# Designing a minibinder for a DUF2020 domain-containing protein

The target is a DUF2020 domain-containing protein from Pseudonocardiaceae.

Target sequence: MKRALLLPLLGALAACGPNVAQNVPAPTTQTQQVTTTTSAAPTVPPAPQPASDGTCPYLATAYVAEANGQRVPKVKLSTDEPHPACFFYATATEIQLTVRVYVGDERVAKMIVNEAAPDGSQPASSPTGWAGGYVNNNSGVVYAVAKSDAAVVVTSNQKQSIKARRIAEEAIKGLKL

Starting binder sequence: NYEEFRRRLRRLLRRLIRVIRSLIEALIKRARNPGGDDAEELEMQIEDNIVAIGQTIKKIIELLSQ

The two are predicted to dock like this:
Amino acid sequence: MKRALLLPLLGALAACGPNVAQNVPAPTTQTQQVTTTTSAAPTVPPAPQPASDGTCPYLATAYVAEANGQRVPKVKLSTDEPHPACFFYATATEIQLTVRVYVGDERVAKMIVNEAAPDGSQPASSPTGWAGGYVNNNSGVVYAVAKSDAAVVVTSNQKQSIKARRIAEEAIKGLKL
Amino acid sequence: NYEEFRRRLRRLLRRLIRVIRSLIEALIKRARNPGGDDAEELEMQIEDNIVAIGQTIKKIIELLSQ
């Protein structure tokens, strides 16, 4: 029996009384439930945000400055655990390089990489045992790789993809993944 | 089952075509401007696509062996 789906269409007009604004006060009420698929697919964590000043625990500031070819006057960390994302600044306000780290569910690690480097991206195969993709455009490079339950995503304002790859390799080495 | 097999094979073949095309494009660009400003970038693309071709062929062979 396919639903009386037709019934809701007719009733909606009548139920739209001007004084019944139960779900109208907050058009964002539907945003509180971003759980699209909980049974078959795990939840992808939101993109990390800069939260506190600090030192990246797995990637030296001096290495980033040399590899990316820019001074790093400021570093911020996200609140993510066990591995914060690291945000390396070019100026007081401009981020030159972000490193995101995820360790958890293998499907989520792959989803993070696929989001960062969608179908049609250049394949990434470094370091050995890691796989993913990279995108090179006018804004810079995204280099994203996963291995088992881990993902590393480097976002750089530099256009040379080799720079982002070197940073990903160094970060993975420092993470001991 | 057969439908899952067809889906996986189709996906792998599409990937193989894509990475071969990308390799050929990079080789052509390198040949047109050897030692150009993007030489290091092109070498990275060539290396990564060669590895990806091998990995994709291996997966296809494994799938056909099931």

All structures here are computed, and every effect on binding is a prediction, not a measurement.

## The polar face of helix 2

Is it worth mutating binder Glu41 to Phe and Asn49 to Lys? Probably not: predicted binding falls sharply. In the parent sequence, Glu41 hydrogen-bonds to target Asn136 and Ser161, while Asn49 hydrogen-bonds to target Gln122 and rests against Pro123. The variant has no reliable bound arrangement. Phe cannot make Glu's bonds, and Lys adds length and charge, so either could be responsible.

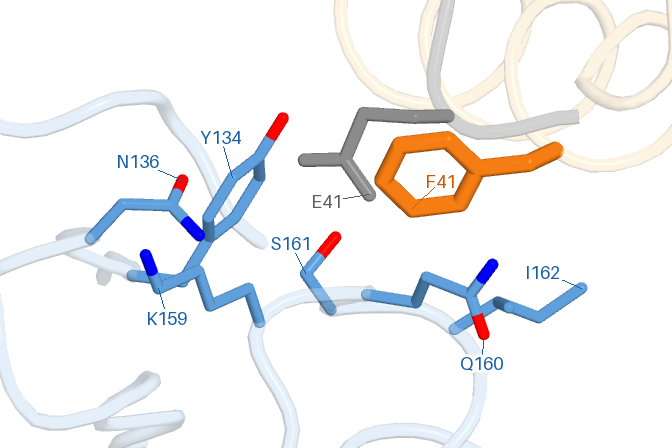
Binder Glu41 to Phe near target Asn136 and Ser161, with the old side chain gray, the new one orange and target residues blue. Throughout, dashed lines are the polar contacts of just the one model drawn; the description keeps to bonds found in a majority of the models.

Does mutating Gln45 to Asn, Asp48 to Asn and Asn49 to Tyr enhance affinity, reduce it or leave it alone? Predicted affinity is greatly reduced, and the binder's placement becomes uncertain. In the parent, Gln45 and Asn49 meet target Gln122, and Asp48 hydrogen-bonds to target Ser125. Shortening one side chain, neutralizing another and enlarging a third may disrupt this close polar fit.

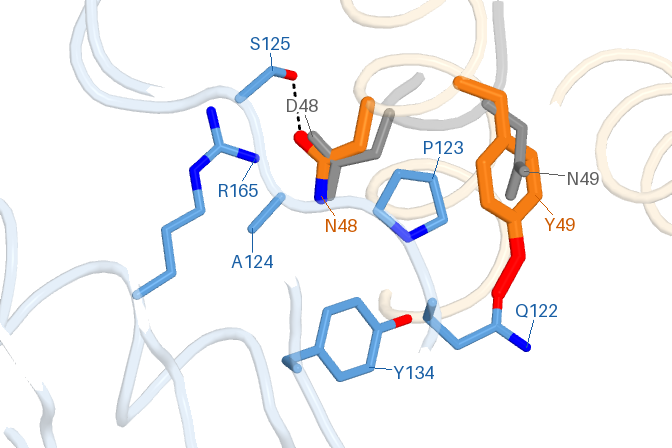
Asp48 to Asn and Asn49 to Tyr near target Gln122, Pro123 and Ser125.

What do Glu41 to Gln and Asn49 to Ser mean for target engagement? Much weaker engagement is predicted, with no dependable docking. Both replacements can still hydrogen-bond, but Gln lacks the charge and Ser has less reach. Polarity alone seems insufficient at one or both of the sites facing target Ser161 and Gln122.

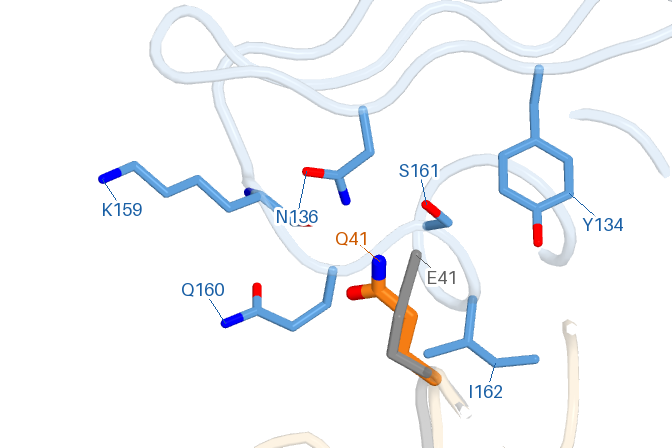
Glu41 to Gln, laid onto the parent's pose near target Asn136 and Ser161.

Can we make Glu47 to Met, Asp48 to Phe and Ala52 to Pro without losing binding? No, a steep drop is expected, and no convincing complex forms. The new side chains cannot reproduce Glu47's salt bridge to target Arg165 or Asp48's hydrogen bonds to target Ser125. Proline may also distort the helix where Ala52 meets target Pro123.

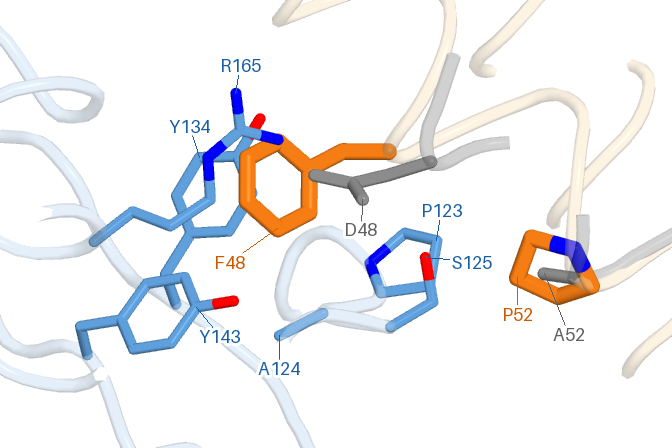
Asp48 to Phe and Ala52 to Pro, laid onto the parent's pose near target Pro123, Ser125 and Arg165.

## The flanks of the interface

Does a variant with Arg18 to Ile and Val51 to Tyr gain or lose affinity? It is predicted to lose affinity. Ile18 still touches target Gly120, and Tyr51 still touches target Ser125. Binder Arg15 and Glu41 even add hydrogen bonds to the target backbone, so the contacts do not explain the loss.

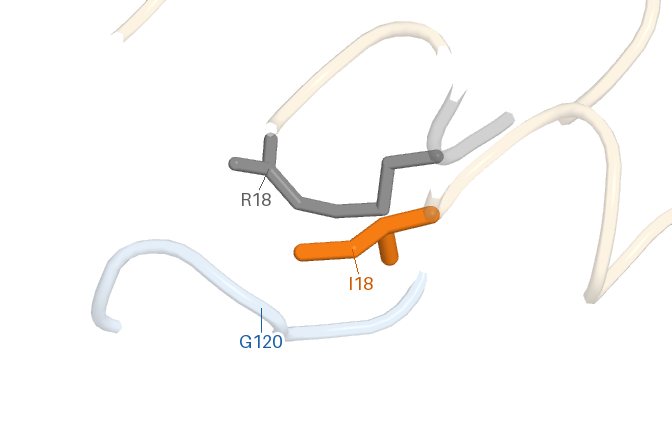
Arg18 to Ile beside target Gly120.

Would Glu40 to Arg, Glu41 to Arg and Ala52 to Val pay off? Probably not: modelled binding is far weaker, with no trustworthy placement. In the parent, Glu40 forms a salt bridge with target Arg166. Two new positive charges near that residue and target Lys159 plausibly cause repulsion, though the larger Val52 could also contribute.

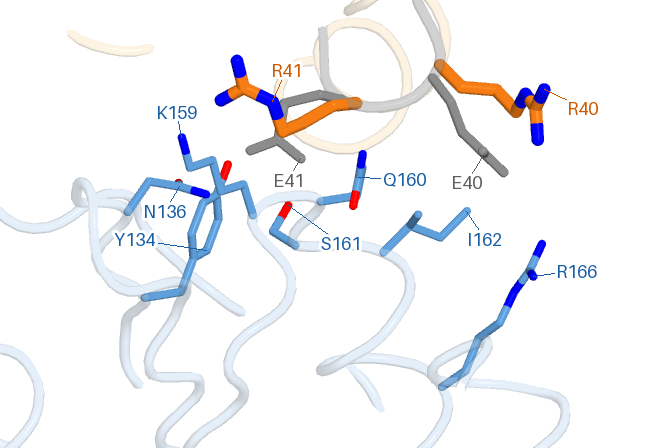
Glu40 to Arg and Glu41 to Arg near target Lys159, Ser161 and Arg166.

## Around target Gln122 and Pro123

How should we classify Gln45 to Tyr with Ala52 to Trp? The pair is predicted to be strongly affinity-reducing, and the binder finds no well-defined position. Gln45 lies against target Gln122 in the parent, and little Ala52 against target Pro123. There may be no room for a large ring at one or both sites.

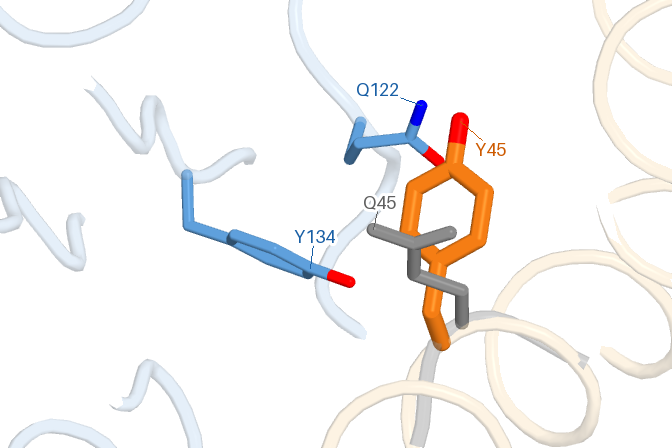
Gln45 to Tyr, laid onto the parent's pose near target Gln122 and Tyr134.

How does engagement respond to Val19 to Phe and Gln45 to Ile? Stronger engagement is predicted. Val19 only grazes target Pro123, whereas Phe19 packs against it, and Ile45 keeps the contact with target Gln122. Binder Arg15 gains a salt bridge to target Asp119, and Arg18 a hydrogen bond to the target's Ser121 backbone.

Binder Ser22 loses its bond to target Gln122, and Asp48 its bond to the target's Ser125 backbone. Better nonpolar packing may outweigh these losses, although neither mutation is tested alone. This variant becomes the parent sequence.

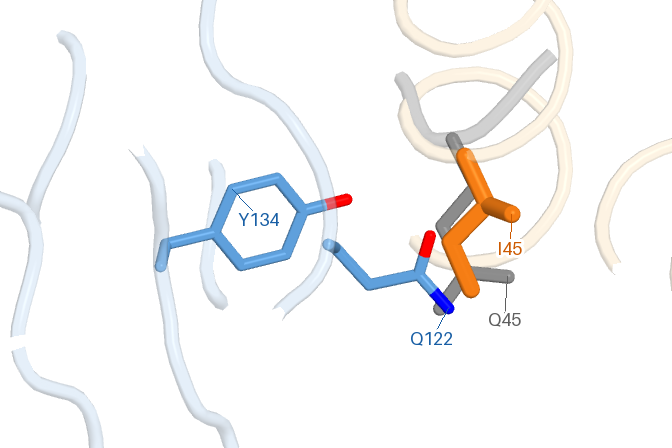
Gln45 to Ile near target Gln122 and Tyr134.

## Farther along helix 2

Can we introduce Ile50 to Thr, Gly54 to Pro and Gln55 to Lys without sacrificing binding? Yes, binding is expected to improve. None of these positions touches the target consistently, before or after, but binder Asp48 regains its hydrogen bond to the target's Ser125 backbone. An indirect adjustment of the helix is possible, though the cause is unclear. All three mutations join the parent sequence.

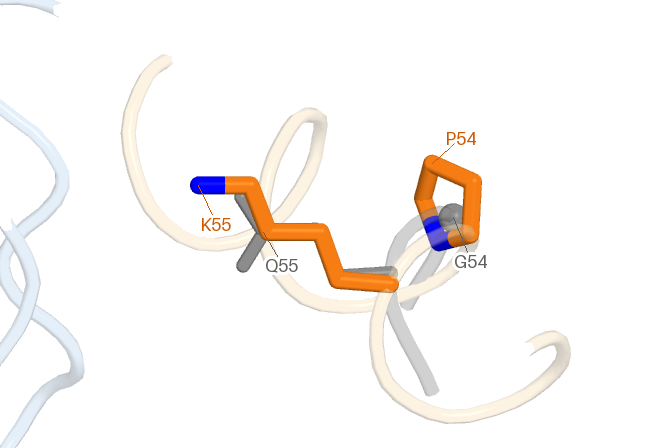
Gly54 to Pro and Gln55 to Lys, with no target residue close enough to draw.

## The target's Asp119–Ser125 loop and nearby helix

Is affinity gained or lost with Arg18 to Lys and Glu41 to Arg? The prediction is a loss. Lys18 stays against target Gly120 but lacks Arg18's salt bridge to Asp119 and hydrogen bond to the Ser121 backbone. Arg41 makes no lasting contact, giving up the bonds to target Asn136 and Ser161. Binder Asp48 also bonds differently to target Ser125. Keeping a positive charge at position 18 does not preserve arginine's contacts here.

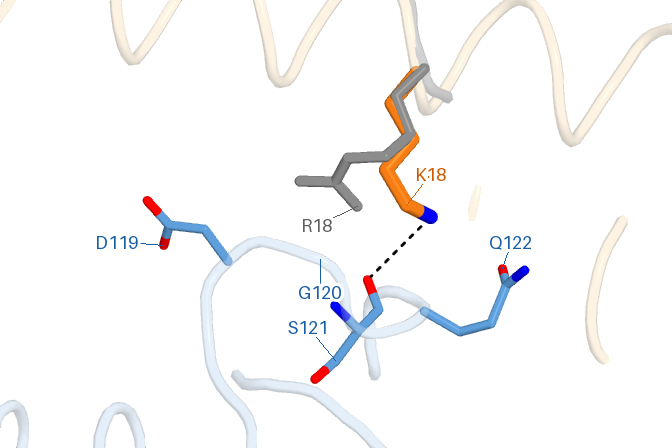
Arg18 to Lys near target Asp119, Gly120 and Ser121.

Are Ser22 to Tyr and Glu47 to Asn worth making? Probably, yes: a gain in binding is predicted. Ser22 hardly reaches the target, but Tyr22 lies against target Gly120 and Gln122 and hydrogen-bonds to the Gly120 backbone. Asn47 gives up the salt bridge to target Arg165. Binder Asp48 takes it over, also packing against and hydrogen-bonding to target Tyr134.

These gains apparently outweigh the loss of binder Arg15's and Glu40's salt bridges and Asp48's bond to the target's Ser125 backbone. Both mutations enter the parent sequence.

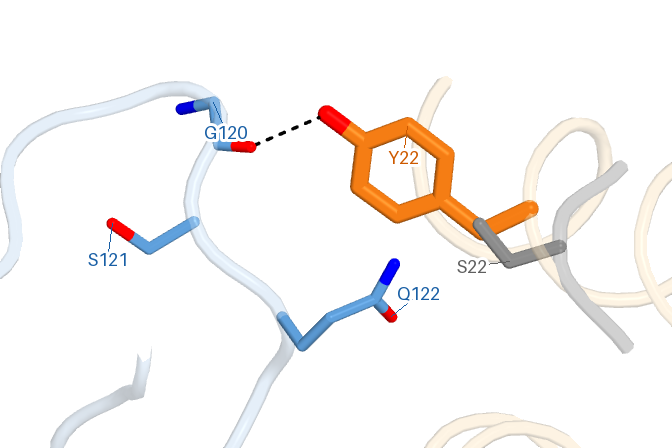
Ser22 to Tyr beside target Gly120, Ser121 and Gln122.

Are Phe19 to Leu and Tyr22 to Trp together enhancing, reducing or neutral? They are predicted to reduce affinity. Leu19 still meets target Pro123. Trp22 packs along target Ser121 to Pro123 but loses the hydrogen bond to Gly120, perhaps because it lacks tyrosine's hydroxyl. Binder Glu40 recovers its salt bridge and new bonds reach the target backbone, yet helix 2 loses contacts with target Asn136, Gln122 and Tyr134.

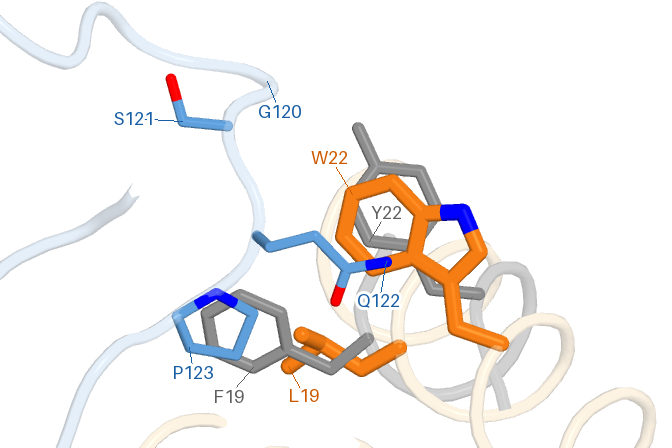
Phe19 to Leu and Tyr22 to Trp near target Gly120, Gln122 and Pro123.

What happens to engagement with Arg18 to Tyr, Asp48 to Arg and Ala52 to Asp? It is predicted to weaken greatly, leaving no credible bound structure. The mutations remove the charges that pair with target Asp119 and Arg165. Arg48 might instead repel Arg165, while Asp52 would put a charge against the nonpolar ring of target Pro123.

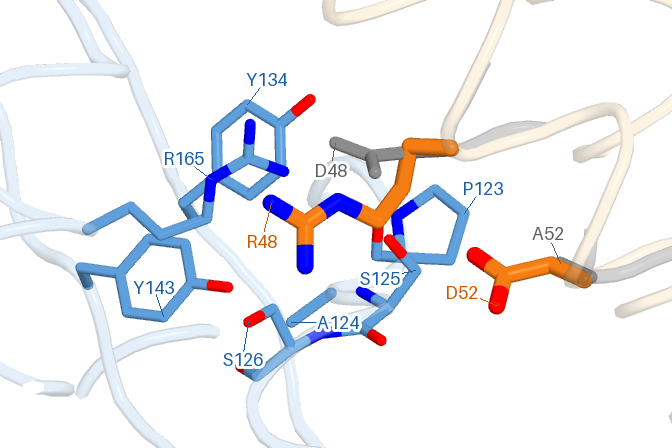
Asp48 to Arg and Ala52 to Asp, laid onto the parent's pose near target Pro123, Tyr134 and Arg165.

## Facing target Ile162 and Pro123

Is binding safe with Glu40 to Trp and Asn49 to Phe? No, it is expected to fall steeply, and the docking becomes unreliable. Glu40 rests on target Ile162 in the parent, while Asn49 hydrogen-bonds to target Gln122. Phe cannot supply that bond, and either ring may crowd the interface.

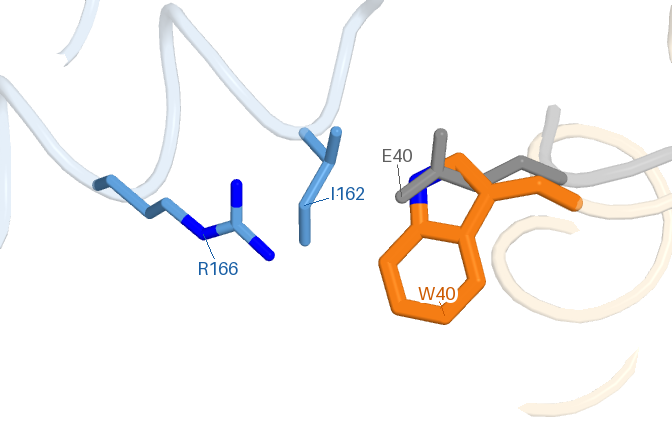
Glu40 to Trp, laid onto the parent's pose near target Ile162 and Arg166.

Do Phe19 to Met and Glu40 to Asp raise or lower affinity? They lower predicted affinity substantially. Met19 still touches target Pro123, but the shorter Asp40 no longer holds contact with target Ile162. The binder shifts: Tyr22 stops packing on target Gly120, and Glu41 loses its bond to target Asn136 and its packing on Ser161. Extra hydrogen bonds between binder Asp48 and target Ser125 do not appear to compensate.

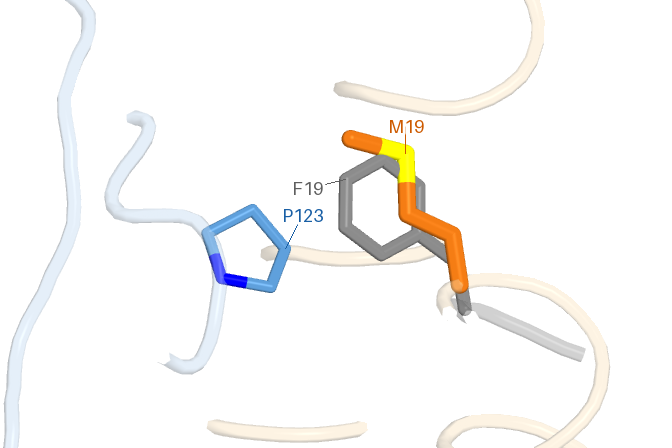
Phe19 to Met beside target Pro123.

## What this target wants from a binder

The best design carries Val19 to Phe, Ser22 to Tyr, Gln45 to Ile, Glu47 to Asn, Ile50 to Thr, Gly54 to Pro and Gln55 to Lys. Its interface is modelled with confidence, and its predicted binding is far better than the starting binder's.

Final binder sequence: NYEEFRRRLRRLLRRLIRFIRYLIEALIKRARNPGGDDAEELEMIINDNTVAIPKTIKKIIELLSQ

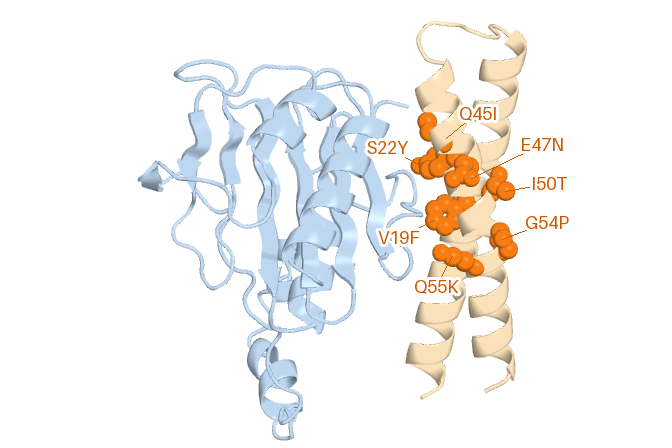
The final complex, with the target pale blue, the binder pale orange and side chains that differ from the start as orange spheres.

On binder helix 1, the predictions favor Arg18 for pairing with target Asp119, an aromatic Phe19 against target Pro123, and Tyr22 for both packing and hydrogen bonding at target Gly120.

On helix 2, they favor three acids: Glu40 reaching target Ile162, Glu41 bonding to target Asn136 and Ser161, and Asp48 linking target Ser125, Tyr134 and Arg165. Binder Met44, never varied, supplies nonpolar packing against target Tyr134, Ser161, Ile162 and Arg165. Along the target's Gln122–Ser125 stretch, the favored binder residues are nonpolar Ile45, hydrogen-bonding Asn49, and compact Val51 and Ala52.

Because mutations come in groups, these preferences describe combinations more securely than single residues. The predictions argue against positive charges at binder positions 40, 41 and 48, large rings at 40, 41, 45, 48, 49 and 52, and assuming that a similar side chain will preserve a contact.